# Substitutions in a minibinder against a Geobacteraceae PDZ/DHR/GLGF domain protein

The target is a PDZ/DHR/GLGF domain protein from Geobacteraceae.

Target sequence: MKISLSLRQEQEAAVQGEVNGRICYDDQKTTLNLLGMTLTEVALDEERSRKLGSTQGVVVLVVDRDGDAYLGGVRNGDLVAEVNSTKITRLQVLRKVLREHDPHEPIFMFLLGGKGWRFVNLSFISSLP

Starting binder sequence: MNEEQKRLIRDLKELVEIAKRGNREEQIKGLEEYLKNNPNALEFVRKRIERLLEKVKKMTQEQFKKSKDAIAIFIIYLVRKARELIKEMNQ

Structure prediction before any mutation:
């Protein structure tokens, strides 16, 4: 899946869907690529908003089957609730956490997927025992 | 390291072994006991153990079982970080 196609679809919907007020244009990049996954901000449905404690979150749009995120257990549609014990509701917060992260240490993630909560560790160097 | 510091490290290693067994209730009990028995644990470690306990309480046994290896790896990271912090304090 090409990210540029998804962005065009969002831009087209935004022009037509300004009435919805769900698309943030201003100063934010709309996606973040990390370890073979593409992350984006979304408005959360009522159930996930209650579970996360926020009306917005960061979700896995797509994950490359050959990438470290997929191998570490990340799947399409996962909501990224926490990274390194920091609550994640915006990509800006996630970018800060990643900037401060020691790349020699695993990234500890708390995810909400179709089967509920789970933790995963992602590493730039696979070392799972 | 003094005896208190040795105990906090030893107790973290026990939490790794508990996580590997894959039983949610055992992990909750272990995390609670860690906090009770190590009231003066390093703030970095204590906060992360508290947050882990909160999240494990949200999970079912089946969800926990799928996460047990990730949790063990995280606690192993806490062991390494605790030793690093103790070494810095002793400089």
């Amino acid at each position: 899946m090409k990210i540029s196609l998804s962005l065009r679809q969002e831009q087209e919907a935004a022009v037509q869907g300004e009435v919805n007020g769900r698309i943030c244009y201003d100063d934010q990049k709309t996606t973040l690529n990390l370890l073979g996954m593409t992350l984006t901000e979304v408005a959360l449905d009522e159930e996930r908003s209650r579970k996360l404690g926020s009306t917005q979150g960061v979700v896995v749009l797509v994950v490359d089957r050959d990438g470290d995120a997929y191998l570490g257990g990340v799947r399409n549609g996962d909501l990224v609730a926490e990274v390194n014990s920091t609550k994640i509701t915006r990509l800006q917060v996630l970018r800060k956490v990643l900037r401060e992260h020691d790349p020699h240490e695993p990234i500890f993630m708390f995810l909400l997927g179709g089967k509920g909560w789970r933790f995963v560790n992602l590493s730039f160097i696979s070392s799972l025992p | 390291m003094n005896e208190e510091q040795k105990r906090l490290i030893r107790d973290l290693k026990e939490l790794v072994e508990i996580a590997k067994r894959g039983n949610r209730e055992e992990q909750i009990k272990g995390l609670e006991e860690y906090l009770k028995n190590n009231p003066n644990a390093l703030e970095f470690v204590r906060k992360r153990i508290e947050r882990l306990l909160e999240k494990v309480k949200k999970m079912t046994q089946e969800q926990f079982k799928k996460s047990k290896d990730a949790i063990a790896i995280f606690i192993i990271y806490l062991v390494r970080k605790a030793r690093e912090l103790i070494k810095e304090m002793n400089q």

All structures and outcomes are computed, with each effect inferred by comparing predicted interfaces, and none is measured.

## Round 1

K58Y+R80I is predicted to be strongly deleterious relative to the starting design, the current parent. In binder helix 3, K58 rests against target W117, and tyrosine extends this contact to target F110. In helix 4, isoleucine removes the R80 salt bridge to target E105, which instead hydrogen bonds to binder Y77. Either substitution could be responsible for the decline.

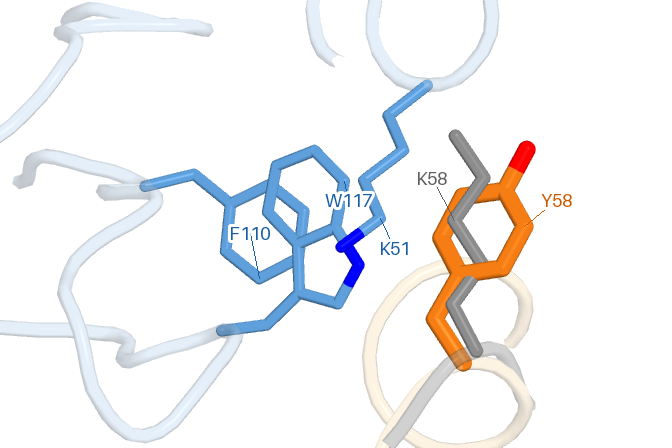
K58Y with target K51, F110 and W117; close-ups show the old side chain in gray, the new one in orange and target residues in blue. Each close-up shows one of several predicted models, with close polar atoms joined by dashes; the discussion ignores those that don't recur across predictions.

## Round 2

A70Y+I73A is far inferior to the parent by the score. Both positions lie in binder helix 4: A70 sits against target F119 and V120 and makes a backbone hydrogen bond to target N121, which I73 also touches. The variant cannot be placed reliably on the target. Tyrosine may be too large for so close an approach, although the shortened side chain at 73 could contribute.

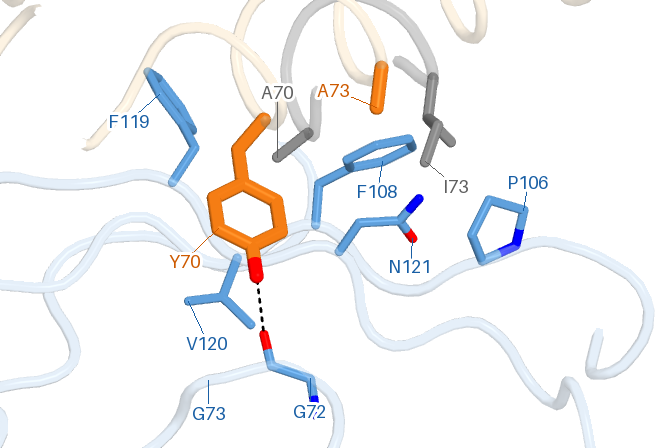
A70Y+I73A with target residues including F119, V120 and N121.

## Round 3

M59R+I71F is expected to be a much weaker binder than the parent. Binder M59, in the loop after helix 3, lies against target W117 and F119, and I71 meets F119 from helix 4. No dependable binding mode emerges for the variant. Adding both charge and bulk around these aromatic rings plausibly disturbs their nonpolar packing.

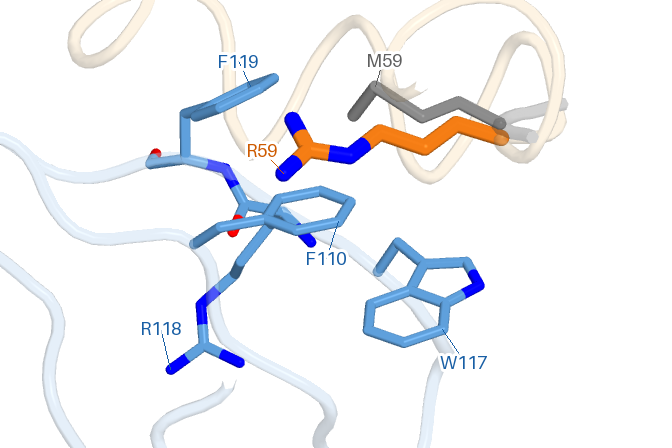
M59R, overlaid on the parent's pose, with target F110, W117, R118 and F119.

## Round 4

For K58S+F74L, the predicted effect is strongly deleterious. In the parent, binder K58 covers target W117, while F74 in helix 4 contacts target F108. Both replacements are smaller and may leave these rings less well covered, but the variant's position is too uncertain to confirm this.

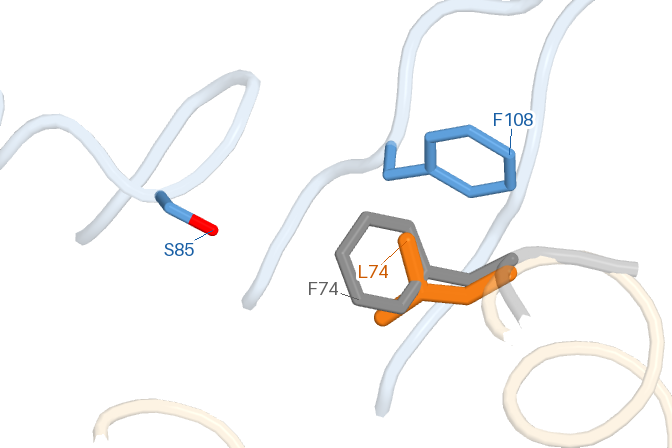
F74L with target S85 and F108.

## Round 5

By the score, E32K+K55A is far inferior to the parent. Binder E32, in helix 2, has no persistent contact with the target. K55, in helix 3, forms a salt bridge with target E82 and lies along target F110 and F119. The variant has no well-defined placement. Truncating an interface side chain is the more direct explanation, though the charge reversal at 32 cannot be excluded.

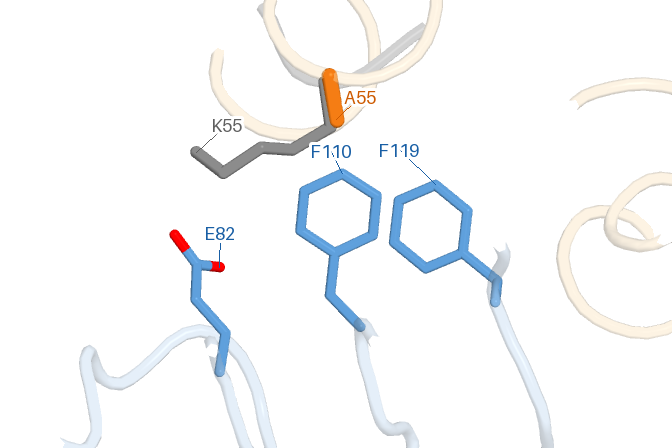
K55A, overlaid on the parent's pose, with target E82, F110 and F119.

## Round 6

K55S+F74W is predicted to bind much more weakly than the parent. Serine, like alanine, may be too short to span target E82 and F110 as binder K55 does. Tryptophan also enlarges the side chain facing target F108. The model finds no reliable arrangement of the complex, so the two effects remain unresolved.

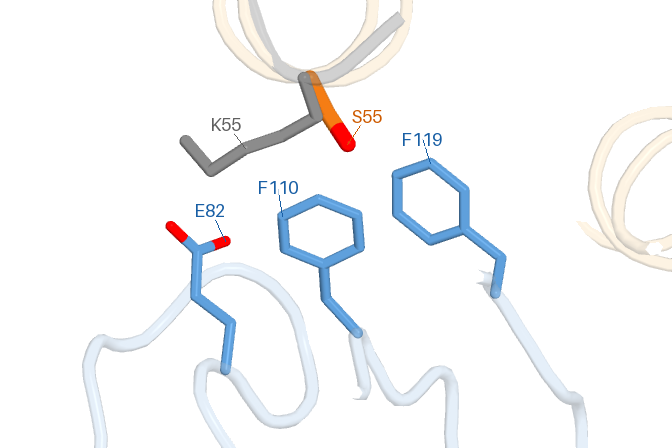
K55S, overlaid on the parent's pose, with target E82, F110 and F119.

## Round 7

K55F+Q63E is predicted to be beneficial and becomes the parent. Binder F55 retains contact with target E82 and F110 but gives up the salt bridge and the contact with target F119. In helix 4, Q63 hydrogen bonds to the backbone of target K115; E63 bonds to the backbone of target W117 instead and lies against both G116 and W117. A carboxylate is a good acceptor for a backbone NH, which may favor this arrangement.

The surrounding contacts also shift. Binder F74 gains target F119 as L52 and M59 lose it, binder Y77 reaches target F108, and binder K66 is no longer near the like charge of target K115. Neither substitution can be credited alone.

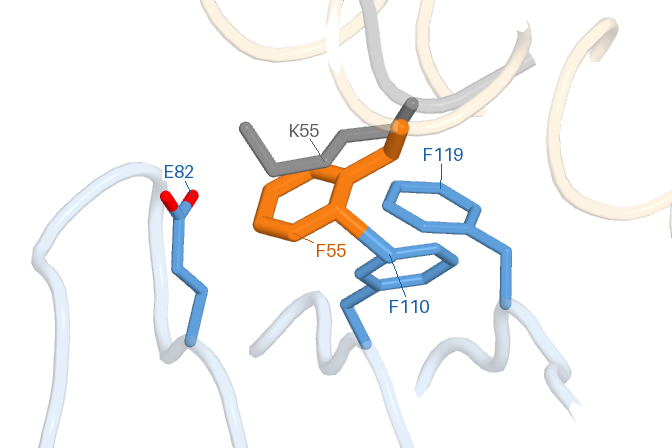
K55F with target E82, F110 and F119.

## Round 8

S67T+F74L is inferior by the score to the new parent. In binder helix 4, T67 keeps the hydrogen bond that S67 makes to the backbone of target F119 but loses the accompanying packing. L74 still touches target F108 and F119. Binder A70 loses target V120, while Y77 gains a hydrogen bond to target E105. The branched threonine or the loss of the aromatic ring may loosen the fit of the helix.

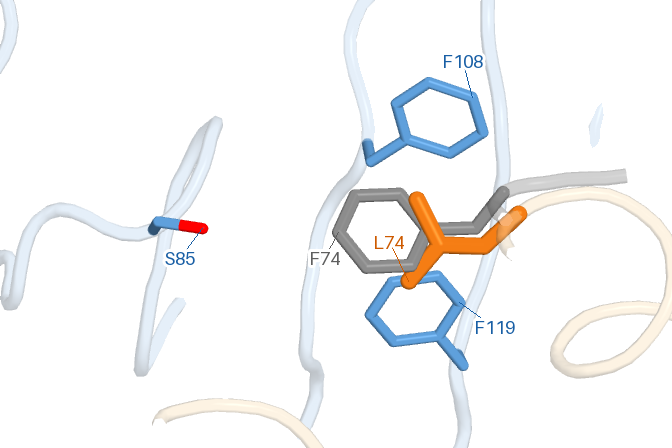
F74L with target S85, F108 and F119.

## Round 9

E63L+F74M is expected to be a far weaker binder than the parent. Leucine cannot make the side-chain hydrogen bond from binder E63 to the target W117 backbone, and methionine replaces the ring of binder F74 against target F108 and F119 with a flexible chain. Either loss could explain why the variant has no trustworthy placement.

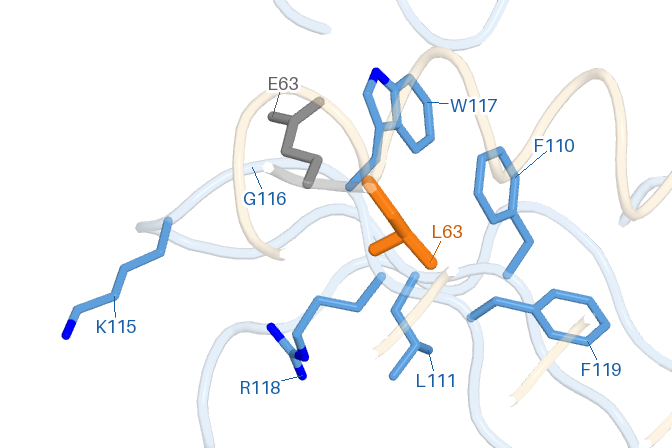
E63L, overlaid on the parent's pose, with target residues including K115, G116 and W117.

## Round 10

The prediction for R48K+A70M is deleterious. In binder helix 3, R48 only grazes target N84 and S85, whereas K48 hydrogen bonds to the N84 backbone and rests on S85. Binder Y77 also gains a hydrogen bond to target E105. However, M70 contacts only target F119, losing the V120 contact of alanine. The larger side chain may hold helix 4 away from the target strand, outweighing the added bonds.

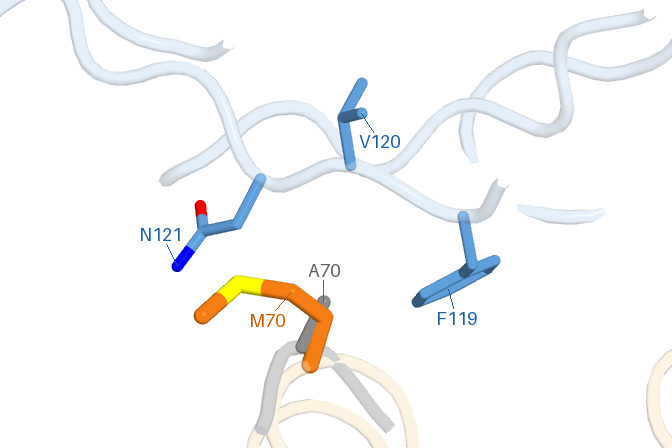
A70M with target F119, V120 and N121.

## Round 11

A70I+K81S proves far inferior by the score, and the variant cannot be positioned with confidence. Binder K81, in helix 4, makes only marginal contact with target E105, whereas A70 fits directly against target F119 and V120. Crowding by the branched isoleucine is therefore the likelier cause, consistent with the tyrosine and methionine variants.

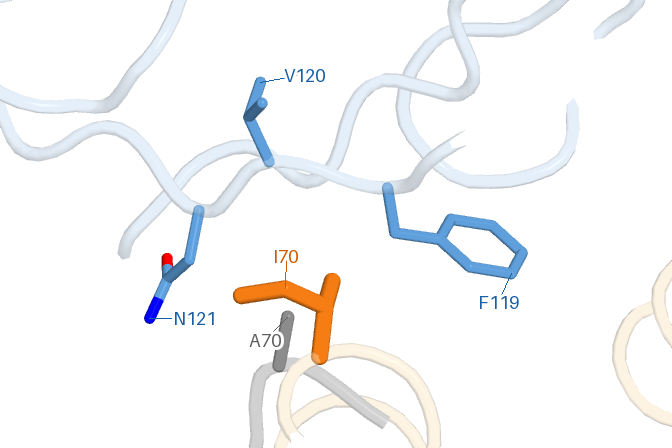
A70I with target F119, V120 and N121.

## Round 12

K36E+F55N is superior by the score and is carried forward as the parent. Binder position 36, in helix 2, has no lasting target contact with either side chain. N55 keeps the contact with target F110 and hydrogen bonds to target E82, against which phenylalanine only packs. An amide plausibly suits this border between an acidic and an aromatic residue, although an indirect effect of K36E remains possible.

Binder R51 now lies against target K87, and binder E84 approaches target E105. Both are like-charge pairings, and they do not prevent the gain.

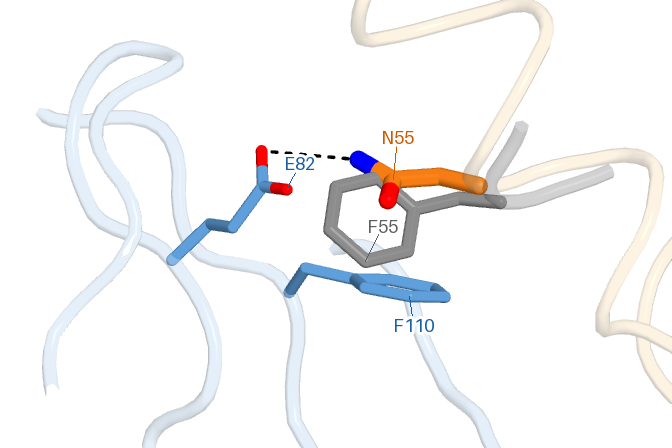
F55N with target E82 and F110.

## Round 13

R48W+R80H is expected to be a weaker binder than the new parent. Binder R48 rests on target S85, and tryptophan extends this to target N84 and F108. H80 loses the salt bridge to target E105, which gains a hydrogen bond from binder Y77 and is no longer close to binder E84. The broader contact at 48 brings no net benefit, and either substitution may carry the cost.

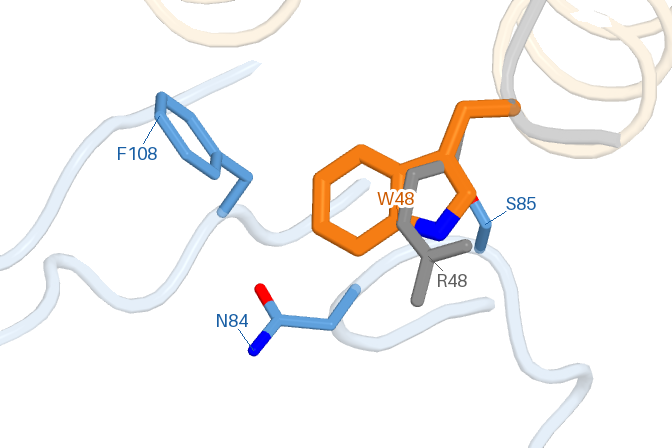
R48W with target N84, S85 and F108.

## Round 14

K58R+R80K is predicted to be neutral, and the parent is retained. Binder R58 adds target F110 to its W117 contact but approaches the positive charge of target K87. K80 does not sustain the salt bridge to target E105. Elsewhere, binder Y77 hydrogen bonds to E105 and M59 touches target R118. The R80 salt bridge thus appears replaceable here, so its loss alone may not explain rounds 1 and 13.

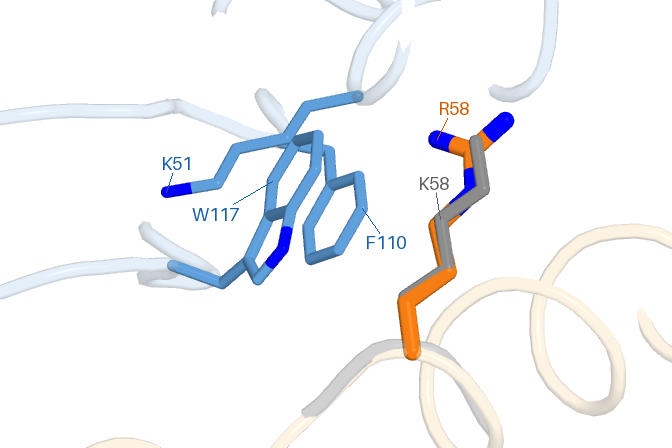
K58R with target K51, F110 and W117.

## Round 15

By the score, E63D+K65L is about level with the parent, which stays in place. Binder D63 preserves both the hydrogen bond to the target W117 backbone and the packing with G116 and W117. Position 65, in helix 4, remains off the interface. Binder K58 gains target F110, while binder R51, M59 and Y77 lose target K87, W117 and P106, respectively. Either acidic side chain appears adequate at 63.

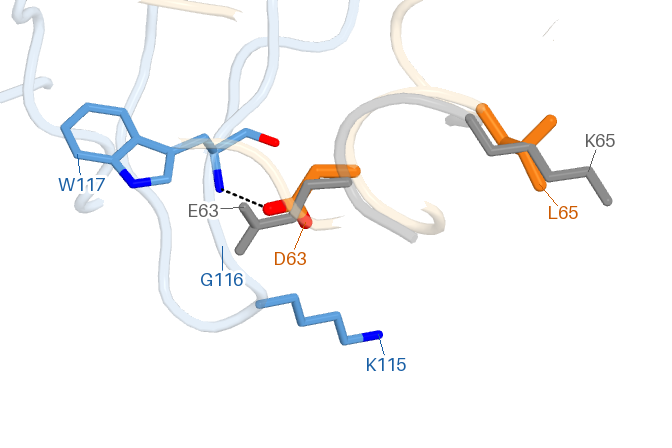
E63D+K65L with target K115, G116 and W117.

## Round 16

The predicted effect of I73V+Y77Q is neutral, and neither substitution is kept. Binder V73 scarcely reaches target N121, and Q77 retains only target P106 from the tyrosine's contacts with E105, P106 and F108. Target F119 loses binder F74 but gains L52, N55 and M59, and binder E84 moves clear of target E105. Closer packing around helix 3 may offset the losses along helix 4.

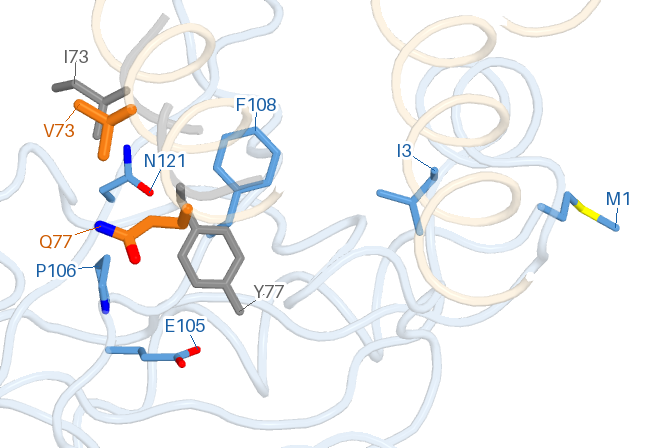
I73V+Y77Q with target residues including E105, P106, F108 and N121.

## Round 17

E63L+A70T is predicted to be strongly deleterious. Leucine again removes the group at binder position 63 that bonds to the target W117 backbone, and threonine adds a branch where binder A70 meets target F119 and V120. No reliable complex is obtained. Both changes resemble those in earlier unfavorable pairs, and their shares cannot be separated.

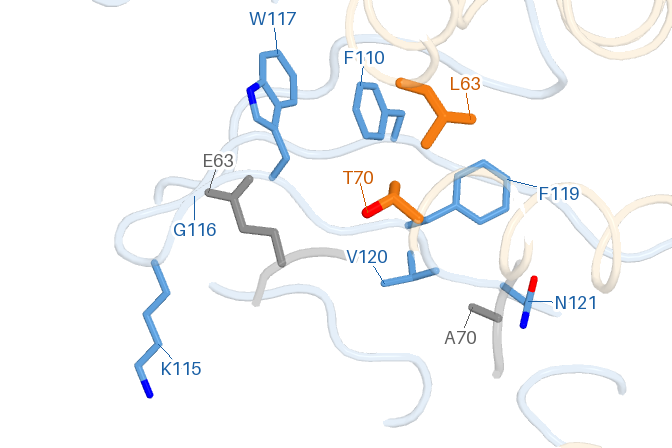
E63L+A70T, overlaid on the parent's pose, with target residues including W117, F119 and V120.

## Round 18

R51Y+I73V is expected to be a much weaker binder than the parent. In binder helix 3, R51 forms a salt bridge with target E82 and lies against target S85 and K87. Y51 substitutes a hydrogen bond to E82 and contacts E82, S85, F108 and F119, while binder V73 still touches target N121. Binder L52, N55 and M59 gain target F119, but binder R48, F74 and Y77 lose target S85, F119 and F108, respectively.

Because I73V is tolerated in round 16, albeit with a different partner, R51Y is the likelier cause. Its ring may displace helix 4 side chains while also sacrificing the charge pair.

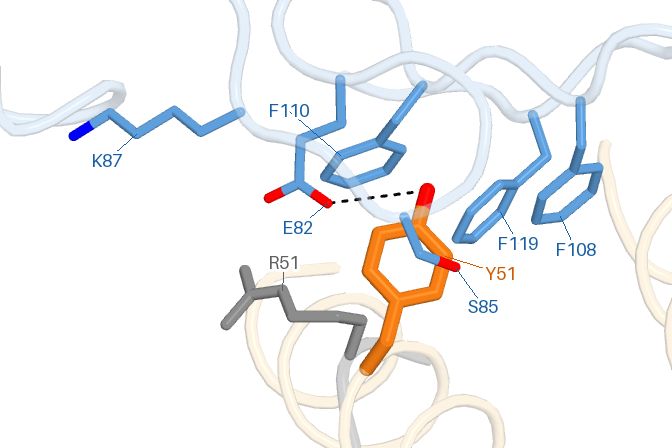
R51Y with target E82, S85, K87, F108, F110 and F119.

## Final design and target preferences

The best design is the round 12 variant, carrying K36E, K55N and Q63E relative to the start. It is far superior to the starting design by the score, and its interface is predicted with confidence.

Final binder sequence: MNEEQKRLIRDLKELVEIAKRGNREEQIKGLEEYLENNPNALEFVRKRIERLLENVKKMTQEEFKKSKDAIAIFIIYLVRKARELIKEMNQ

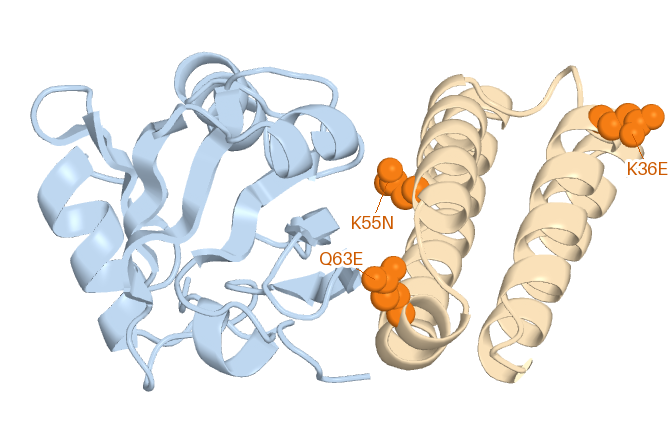
The final complex, with the target in pale blue, the binder in pale orange and side chains that differ from the start as orange spheres.

Because substitutions are always paired, preferences at single positions are inferences. The predictions favor a binder that covers target F108, F110, W117 and F119 with nonpolar groups, supplied here by M59, I71, F74 and the long side chain of K58. Helix 4 appears to need a close fit along the target strand, with alanine at 70, serine bonding to the F119 backbone at 67, and an acidic residue bonding to the W117 backbone at 63. On helix 3, the predictions favor arginine at 51 and asparagine at 55, both engaging target E82. Binder positions 73, 77 and 80 appear more tolerant.

The changes to avoid in the binder are larger side chains at 70, leucine at 63, alanine or serine at 55, tyrosine at 51 and the tested replacements of F74. Bulky aromatics at 48, 51 and 58 reach more of the target, yet each occurs in a variant predicted to bind more weakly.